# Reshaping a nanobody's contacts with a DeoR-type HTH domain protein

The target is an HTH deoR-type domain-containing protein from Bacteria, and the binder is a nanobody.

Target sequence: MPQSNSLKIDSRRNKILEILYRDGQVRVSQLSELLGATVVTIRNDLNELEKRGYLERVQGGAKQSSKNYHNLFFERCKQENESLKKGIAIATANLIKDGETIFINSGTTTYFTAIQLKQHRNLNIVTNSIYCAMELGDVPAFRVKLLGGDINNQYLFLYGHDCLEQLKRYRADKTILSVSGISCSKTGITTYHPEEAAMDRLMMERSKQTIVVADSTKFGHEGFYHVSQLDNIDMLVTNSNVDKQAAAELDNYGVEVVLC

Starting nanobody sequence: QVQLQESGGGLVQAGGSLRLSCAKSGRKVRINAMGWFRQAPGKEREFVAAIYLFTGRTNYADSVKGRFTILRDKGMNTAYLQMNSLEPEDTAVYYCAAGSLDAEDYGEYKFWGQGTQVTVSS

Structures and binding changes alike come from computational models that predict and score interfaces, not from measurement; residues are numbered sequentially along each chain.

## N32H + D102E

The first variant changed two polar positions of the starting nanobody, which served as the template. N32, in CDR1, used its side chain to hydrogen-bond to the target's backbone at E205 and S207. D102, in CDR3, formed salt bridges with the target's R171 and R206. The mutations put histidine at 32 and the longer acid glutamate at 102.

The pair was computed to be strongly unfavorable, and the template stayed as it was. The model could not place the variant reliably, so its new contacts are unknown. Glutamate keeps the negative charge of D102, so lost charge does not explain the result.

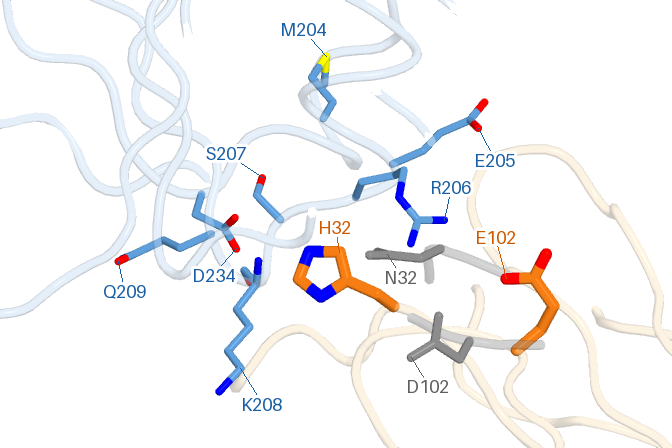
Close-up of N32H and D102E, with the old side chains in gray, the new ones in orange and target residues including E205, R206 and S207 in blue. In every panel, a dashed line is a polar contact in that particular model; a bond that most other predictions lack is treated as absent in the text.

## R57N + L101K

R57, in CDR2, packed against the target's K168 and formed a salt bridge with E205. L101, in CDR3, lay against R171, R206, S207 and K208, and its own backbone hydrogen-bonded to R206. This variant replaced the arginine with neutral asparagine and the greasy leucine with positively charged lysine.

By the model, it was far less likely to bind than the template, which was kept. No dependable placement emerged for either new side chain. A plausible reason is charge: K101 would sit in a neighborhood that already holds R171, R206 and K208, all positive.

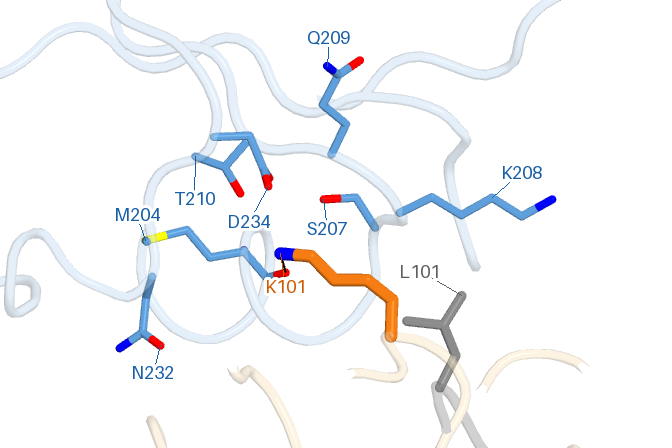
Close-up of L101K, with target residues including M204, S207, K208 and N232.

## F54I + L101I

Both mutations here exchanged one hydrophobic side chain for another. F54, in CDR2, packed on the target's M204, E205 and N232. L101 was still in its place against R171, R206, S207 and K208. Isoleucine was introduced at both positions.

Predicted affinity rose by a large margin, and the double mutant became the new template, carrying I54 and I101 forward. I54 kept the contacts of F54 and added R201, while I101 reproduced those of L101, including the backbone hydrogen bond to R206. Perhaps a compact, branched aliphatic side chain suits these surfaces, but the contacts changed too little to account for so large a gain, and the two mutations were not separated.

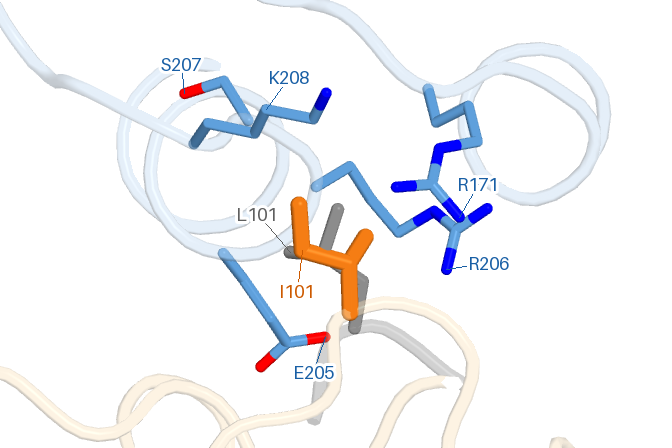
Close-up of L101I, with target residues R171, E205, R206, S207 and K208.

## Y52F + R57L

Y52, in CDR2, packed on the target's E205. Close by, R57 paired with the same glutamate and packed on K168, although its positive charge also lay near those of K168 and R206. The variant removed the tyrosine's hydroxyl and replaced the arginine with uncharged leucine.

Predicted binding was reduced, and the template was retained. F52 still packed on E205, but L57 made only marginal contact with K168 and L202. Elsewhere R30 gained packing on Q209, while I101 lost its packing on R206 and K208. Losing the salt bridge to E205 probably contributed, and removing the nearby like charge did not make up for it.

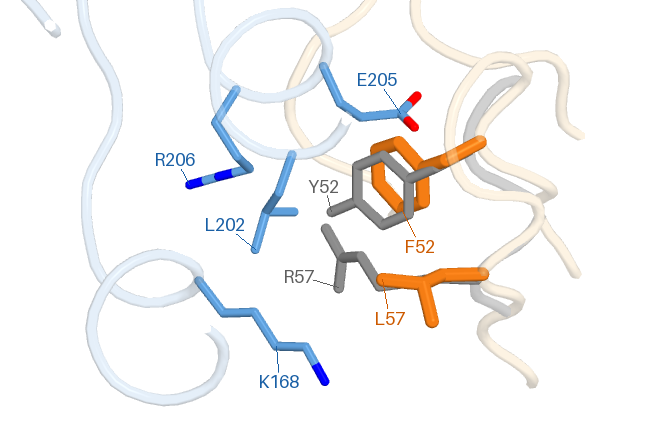
Close-up of Y52F and R57L, with target residues K168, L202, E205 and R206.

## Y52S + I54D

Two neighboring CDR2 contacts were altered together. Y52 packed on E205, and I54 packed on R201, M204, E205 and N232. Serine is much smaller than tyrosine, and aspartate puts a negative charge where isoleucine was hydrophobic.

The variant was computed to be strongly unfavorable, so neither mutation was carried forward. The model gave no trustworthy position for the new side chains. One likely factor is that a charged aspartate is a poor partner for the greasy M204.

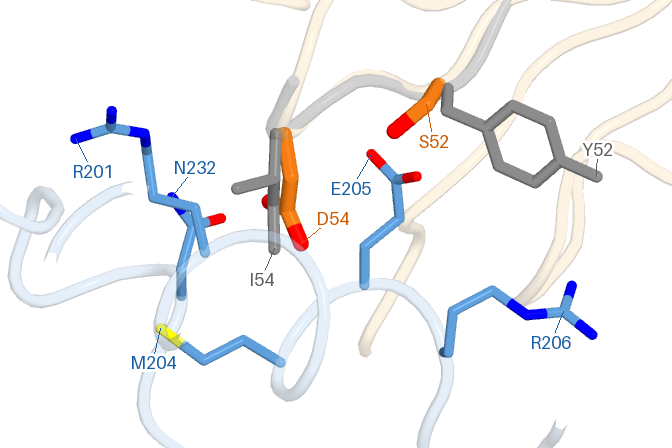
Close-up of Y52S and I54D, with the variant laid onto the earlier design's pose and target residues including R201, M204, E205 and N232.

## I54V + R57T

This variant trimmed I54 to valine, a slightly smaller side chain of the same type, and replaced R57 with the short, neutral threonine. I54 packed on R201, M204, E205 and N232; R57 supplied the salt bridge to E205 and the packing on K168.

Predicted affinity fell, though not as steeply as for the aspartate variant, and the template did not change. V54 still met R201, E205 and N232 but no longer M204. T57 had no lasting contact with the target, and the neighboring T55 lost its packing on L202. Both new side chains were probably too short to keep everything their predecessors reached.

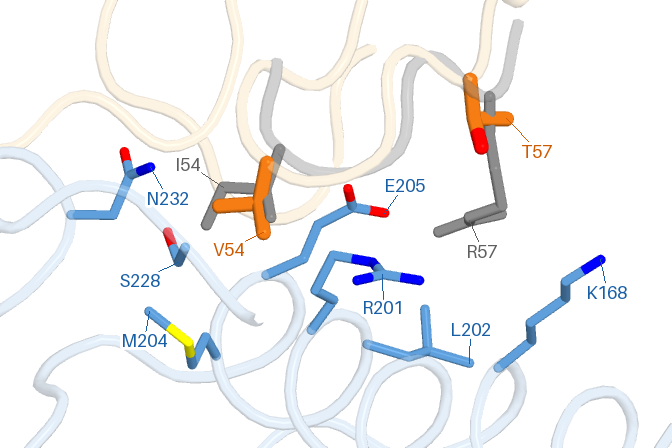
Close-up of I54V and R57T, with target residues including K168, R201, M204, E205 and N232.

## Y52R + E104D

Y52 was again the residue packing on E205. E104, in CDR3, had no steady contact with the target. The mutations placed a positive arginine at 52 and shortened the acid at 104 while preserving its charge.

By the model, this variant was far less likely to bind, and the template stood. Its interface could not be predicted with confidence. An arginine facing E205 looks sensible on charge alone, so simple electrostatics does not explain the result.

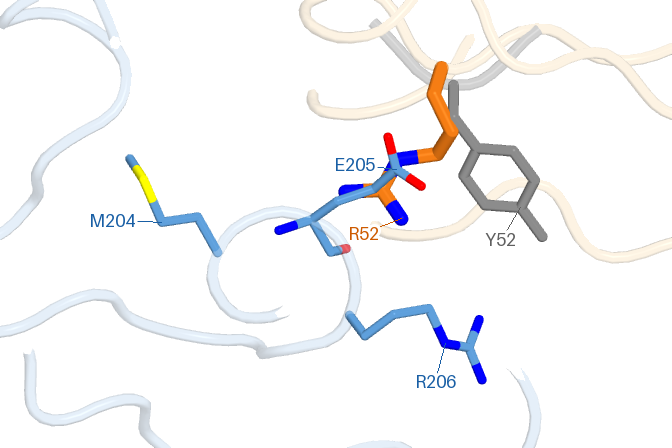
Close-up of Y52R, with the variant laid onto the earlier design's pose and target residues M204, E205 and R206.

## N32D + I54L

N32 hydrogen-bonded through its side chain to the target's backbone at E205 and S207, and I54 packed on R201, M204, E205 and N232. Aspartate is close in size to asparagine but negatively charged; leucine is an isomer of isoleucine, with its branch one carbon farther out.

Predicted binding was greatly reduced, and the template was kept. The modelled arrangement was too uncertain to read new contacts from. Aspartate may have been unwelcome because it brings a second negative charge close to E205, but the share owed to leucine is unknown.

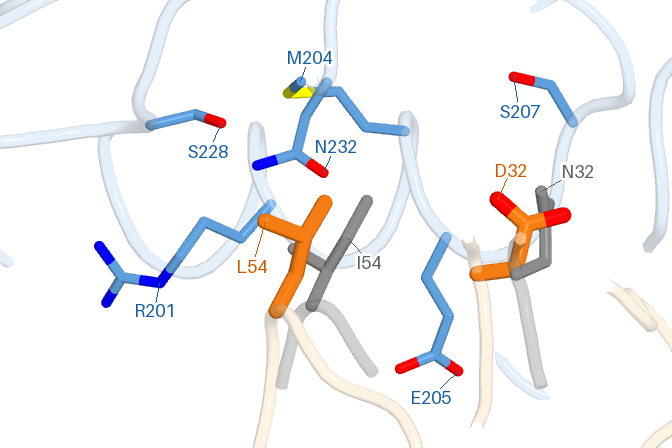
Close-up of N32D and I54L, with target residues including R201, M204, E205, S207 and N232.

## Y52R + G56S

Here the arginine at 52 was combined with a different partner. Y52 packed on E205, while G56, also in CDR2, had no steady contact with the target. Serine at 56 adds a small polar side chain.

The combination was computed to be strongly unfavorable, leaving the template in place. This time the interface was resolved: R52 packed on E205 and formed a salt bridge with it, S56 touched nothing steadily, and K28 gained packing on Y253. Against that, I54 lost E205, and T55 lost both its packing on L202 and its backbone hydrogen bond to E205. The new salt bridge may have come at the expense of these neighboring contacts.

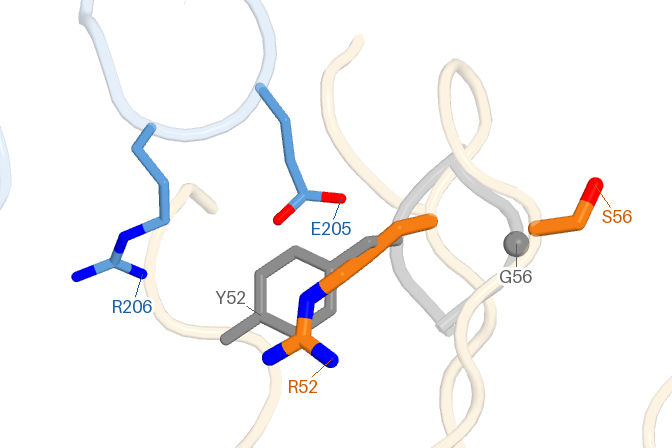
Close-up of Y52R and G56S, with target residues E205 and R206.

## R57H + I101R

R57 held its salt bridge to E205 and its packing on K168. I101 packed on R171, R206, S207 and K208, with its backbone hydrogen-bonded to R206. The variant introduced histidine at 57 and a long, positive arginine at 101.

Predicted affinity fell sharply, and both original residues stayed in the template. No reliable placement was obtained. As with lysine at this position, repulsion from R171, R206 and K208 is a reasonable suspicion for R101, though H57 changed at the same time.

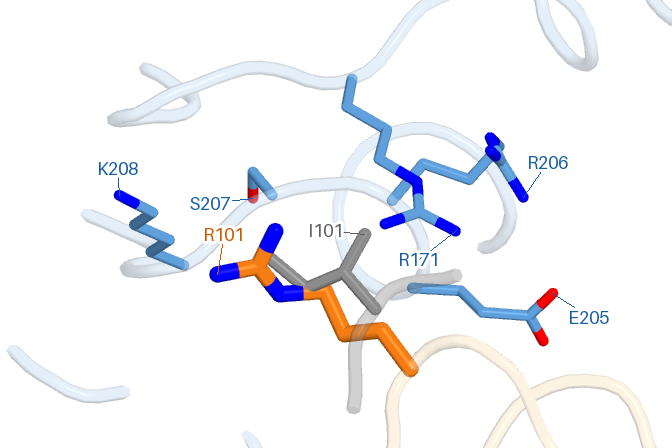
Close-up of I101R, with target residues R171, E205, R206, S207 and K208.

## S100G + A103V

Both mutations fell in CDR3, on either side of I101 and D102. Neither S100 nor A103 had a steady contact with the target. Glycine removes the serine's side chain, and valine enlarges the alanine.

The variant was computed to be favorable, a plain improvement, and it became the template with G100 and V103 added to I54 and I101. Neither new residue touched the target steadily. Some contacts even disappeared: R30 lost a hydrogen bond to the backbone of S207 and its packing on N232, and I54 lost E205. The contacts therefore do not explain the gain; an effect on the loop's own shape is possible but not shown.

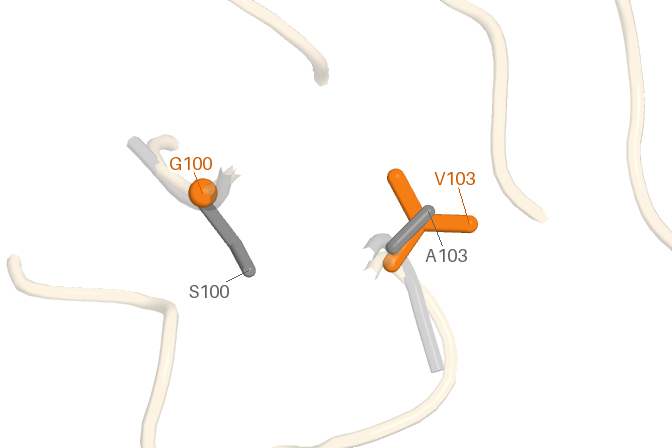
Close-up of S100G and A103V, where no target residue is near enough to be drawn.

## I54W + R57L

In the updated template, I54 packed on R201, M204 and N232, and R57 still paired with E205 and packed on K168. This variant put the large aromatic tryptophan at 54 and leucine at 57.

By the model, it was much less likely to bind, and the template was unchanged. Its contacts could not be assigned confidently. Tryptophan's bulk may not fit the space isoleucine occupied, but L57 also gave up the charge that paired with E205, so the two effects cannot be separated.

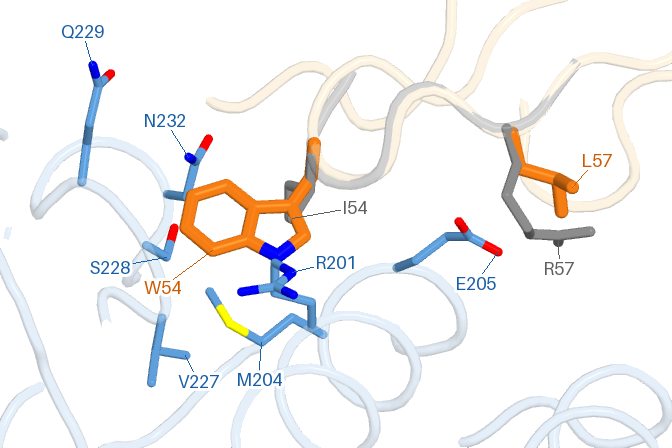
Close-up of I54W and R57L, with the variant laid onto the earlier design's pose and target residues including R201, M204, E205 and N232.

## R30M + R57L

R30, in CDR1, hydrogen-bonded to T210 and to the backbone of M204, and it both packed on D234 and formed a salt bridge with it. R57 made the corresponding charged contact with E205. Methionine and leucine are both uncharged.

Predicted binding was greatly reduced, so both arginines remained. The model did not settle on a pose. The likely cause is that neither replacement can form a salt bridge, leaving D234 and E205 without these partners.

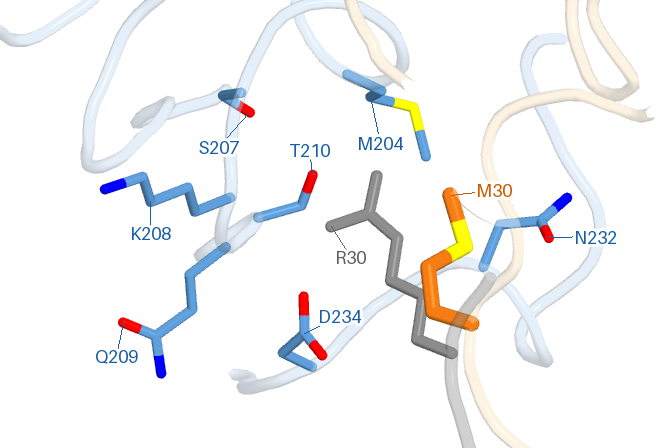
Close-up of R30M, with target residues including M204, T210, N232 and D234.

## I54Y + D102Q

I54 packed on R201, M204 and N232, and D102 formed salt bridges with R171 and R206. Tyrosine brought a larger aromatic side chain with a hydroxyl; glutamine brought a polar but neutral one.

The pair was computed to be strongly unfavorable, and the template was retained. The new contacts could not be determined. Glutamine cannot replace the salt bridges to the two target arginines, which probably mattered, although Y54 may have added to the loss.

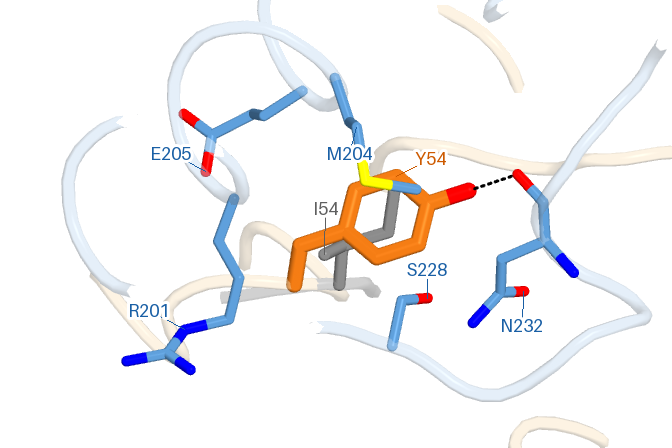
Close-up of I54Y, with target residues including R201, M204, E205 and N232.

## N32H + D102E on the current template

This was the same pair that opened the study, now placed alongside I54, G100, I101 and V103. N32 still hydrogen-bonded to the backbone of E205 and S207, and D102 still bridged R171 and R206.

Predicted binding was essentially unchanged, and the template was kept. H32 packed on E205 and K208 and held the backbone hydrogen bond at S207 only, while E102 kept its salt bridge with R206 but not R171. R30 gained packing on N232 and lost its hydrogen bond to T210. Gains and losses may have roughly cancelled. Why the pair fared so much worse in the starting nanobody is not clear from the contacts.

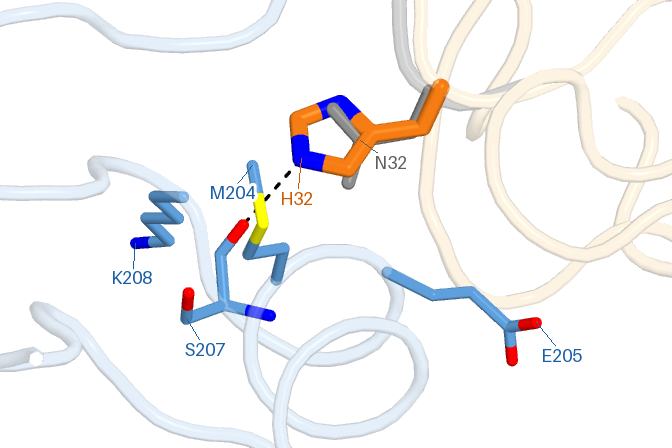
Close-up of N32H, with target residues M204, E205, S207 and K208.

## K28N + D102A

K28, in CDR1, made only light contact with the target's D231, N252 and Y253. D102 carried the salt bridges to R171 and R206. Asparagine is shorter and neutral, and alanine leaves almost no side chain.

Predicted affinity fell steeply, and neither mutation was adopted. N28 formed a hydrogen bond to the backbone of N252, and R30 gained a hydrogen bond to the backbone of S207 and packing on N232. A102, however, had only a slight contact with R171. Losing the negative charge between two target arginines probably outweighed the new polar contacts.

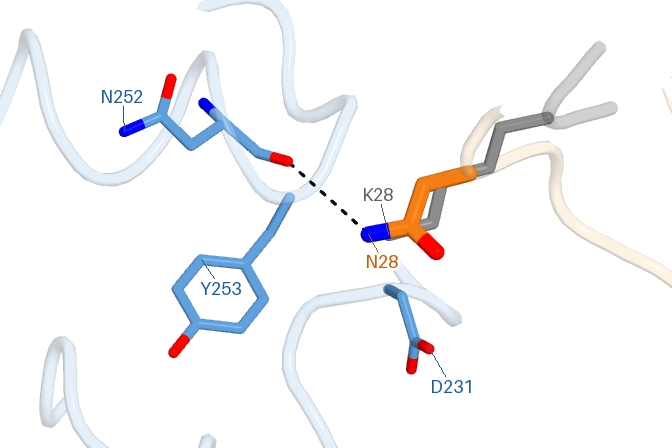
Close-up of K28N, with target residues D231, N252 and Y253.

## The best design and what this target wants

The best design overall was the template formed by S100G + A103V on top of F54I + L101I, and it was predicted to bind far better than the starting nanobody.

Final nanobody sequence: QVQLQESGGGLVQAGGSLRLSCAKSGRKVRINAMGWFRQAPGKEREFVAAIYLITGRTNYADSVKGRFTILRDKGMNTAYLQMNSLEPEDTAVYYCAAGGIDVEDYGEYKFWGQGTQVTVSS

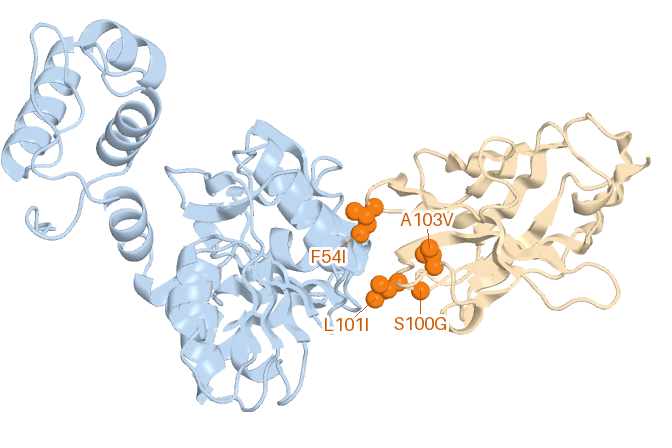
The whole final complex, with the target in pale blue, the binder in pale orange and the side chains that differ from the start shown as orange spheres.

The target's site mixes charged residues with a few greasy ones, and the predictions favor a binder that answers each in kind. At 102 they favor an acid facing R171 and R206: alanine and glutamine coincided with large losses, while glutamate was tolerated in the later template but not in the starting one. E108 also pairs with R171, but it was never varied.

At 57 they favor arginine, which pairs with E205 despite the nearby K168. Asparagine, leucine, threonine and histidine all accompanied losses, though always with a second mutation. Arginine at 30, facing D234, is supported by a single variant that also changed 57.

At 54 and 101 the predictions favor isoleucine. Position 54 meets R201, M204 and N232, and valine, leucine, aspartate, tryptophan and tyrosine there all came with poorer results, again in pairs. Position 101 lies among R171, R206 and K208, where lysine and arginine are best avoided.

Tyrosine at 52 is worth keeping against E205: phenylalanine, serine and arginine all came with losses, and arginine did so even when it formed a salt bridge. At 32, a neutral side chain able to hydrogen-bond to the target's backbone seems suitable, with asparagine the safer choice and aspartate doubtful. Finally, G100 and V103 show that residues without steady target contacts can still matter to the prediction, for reasons the contacts do not reveal.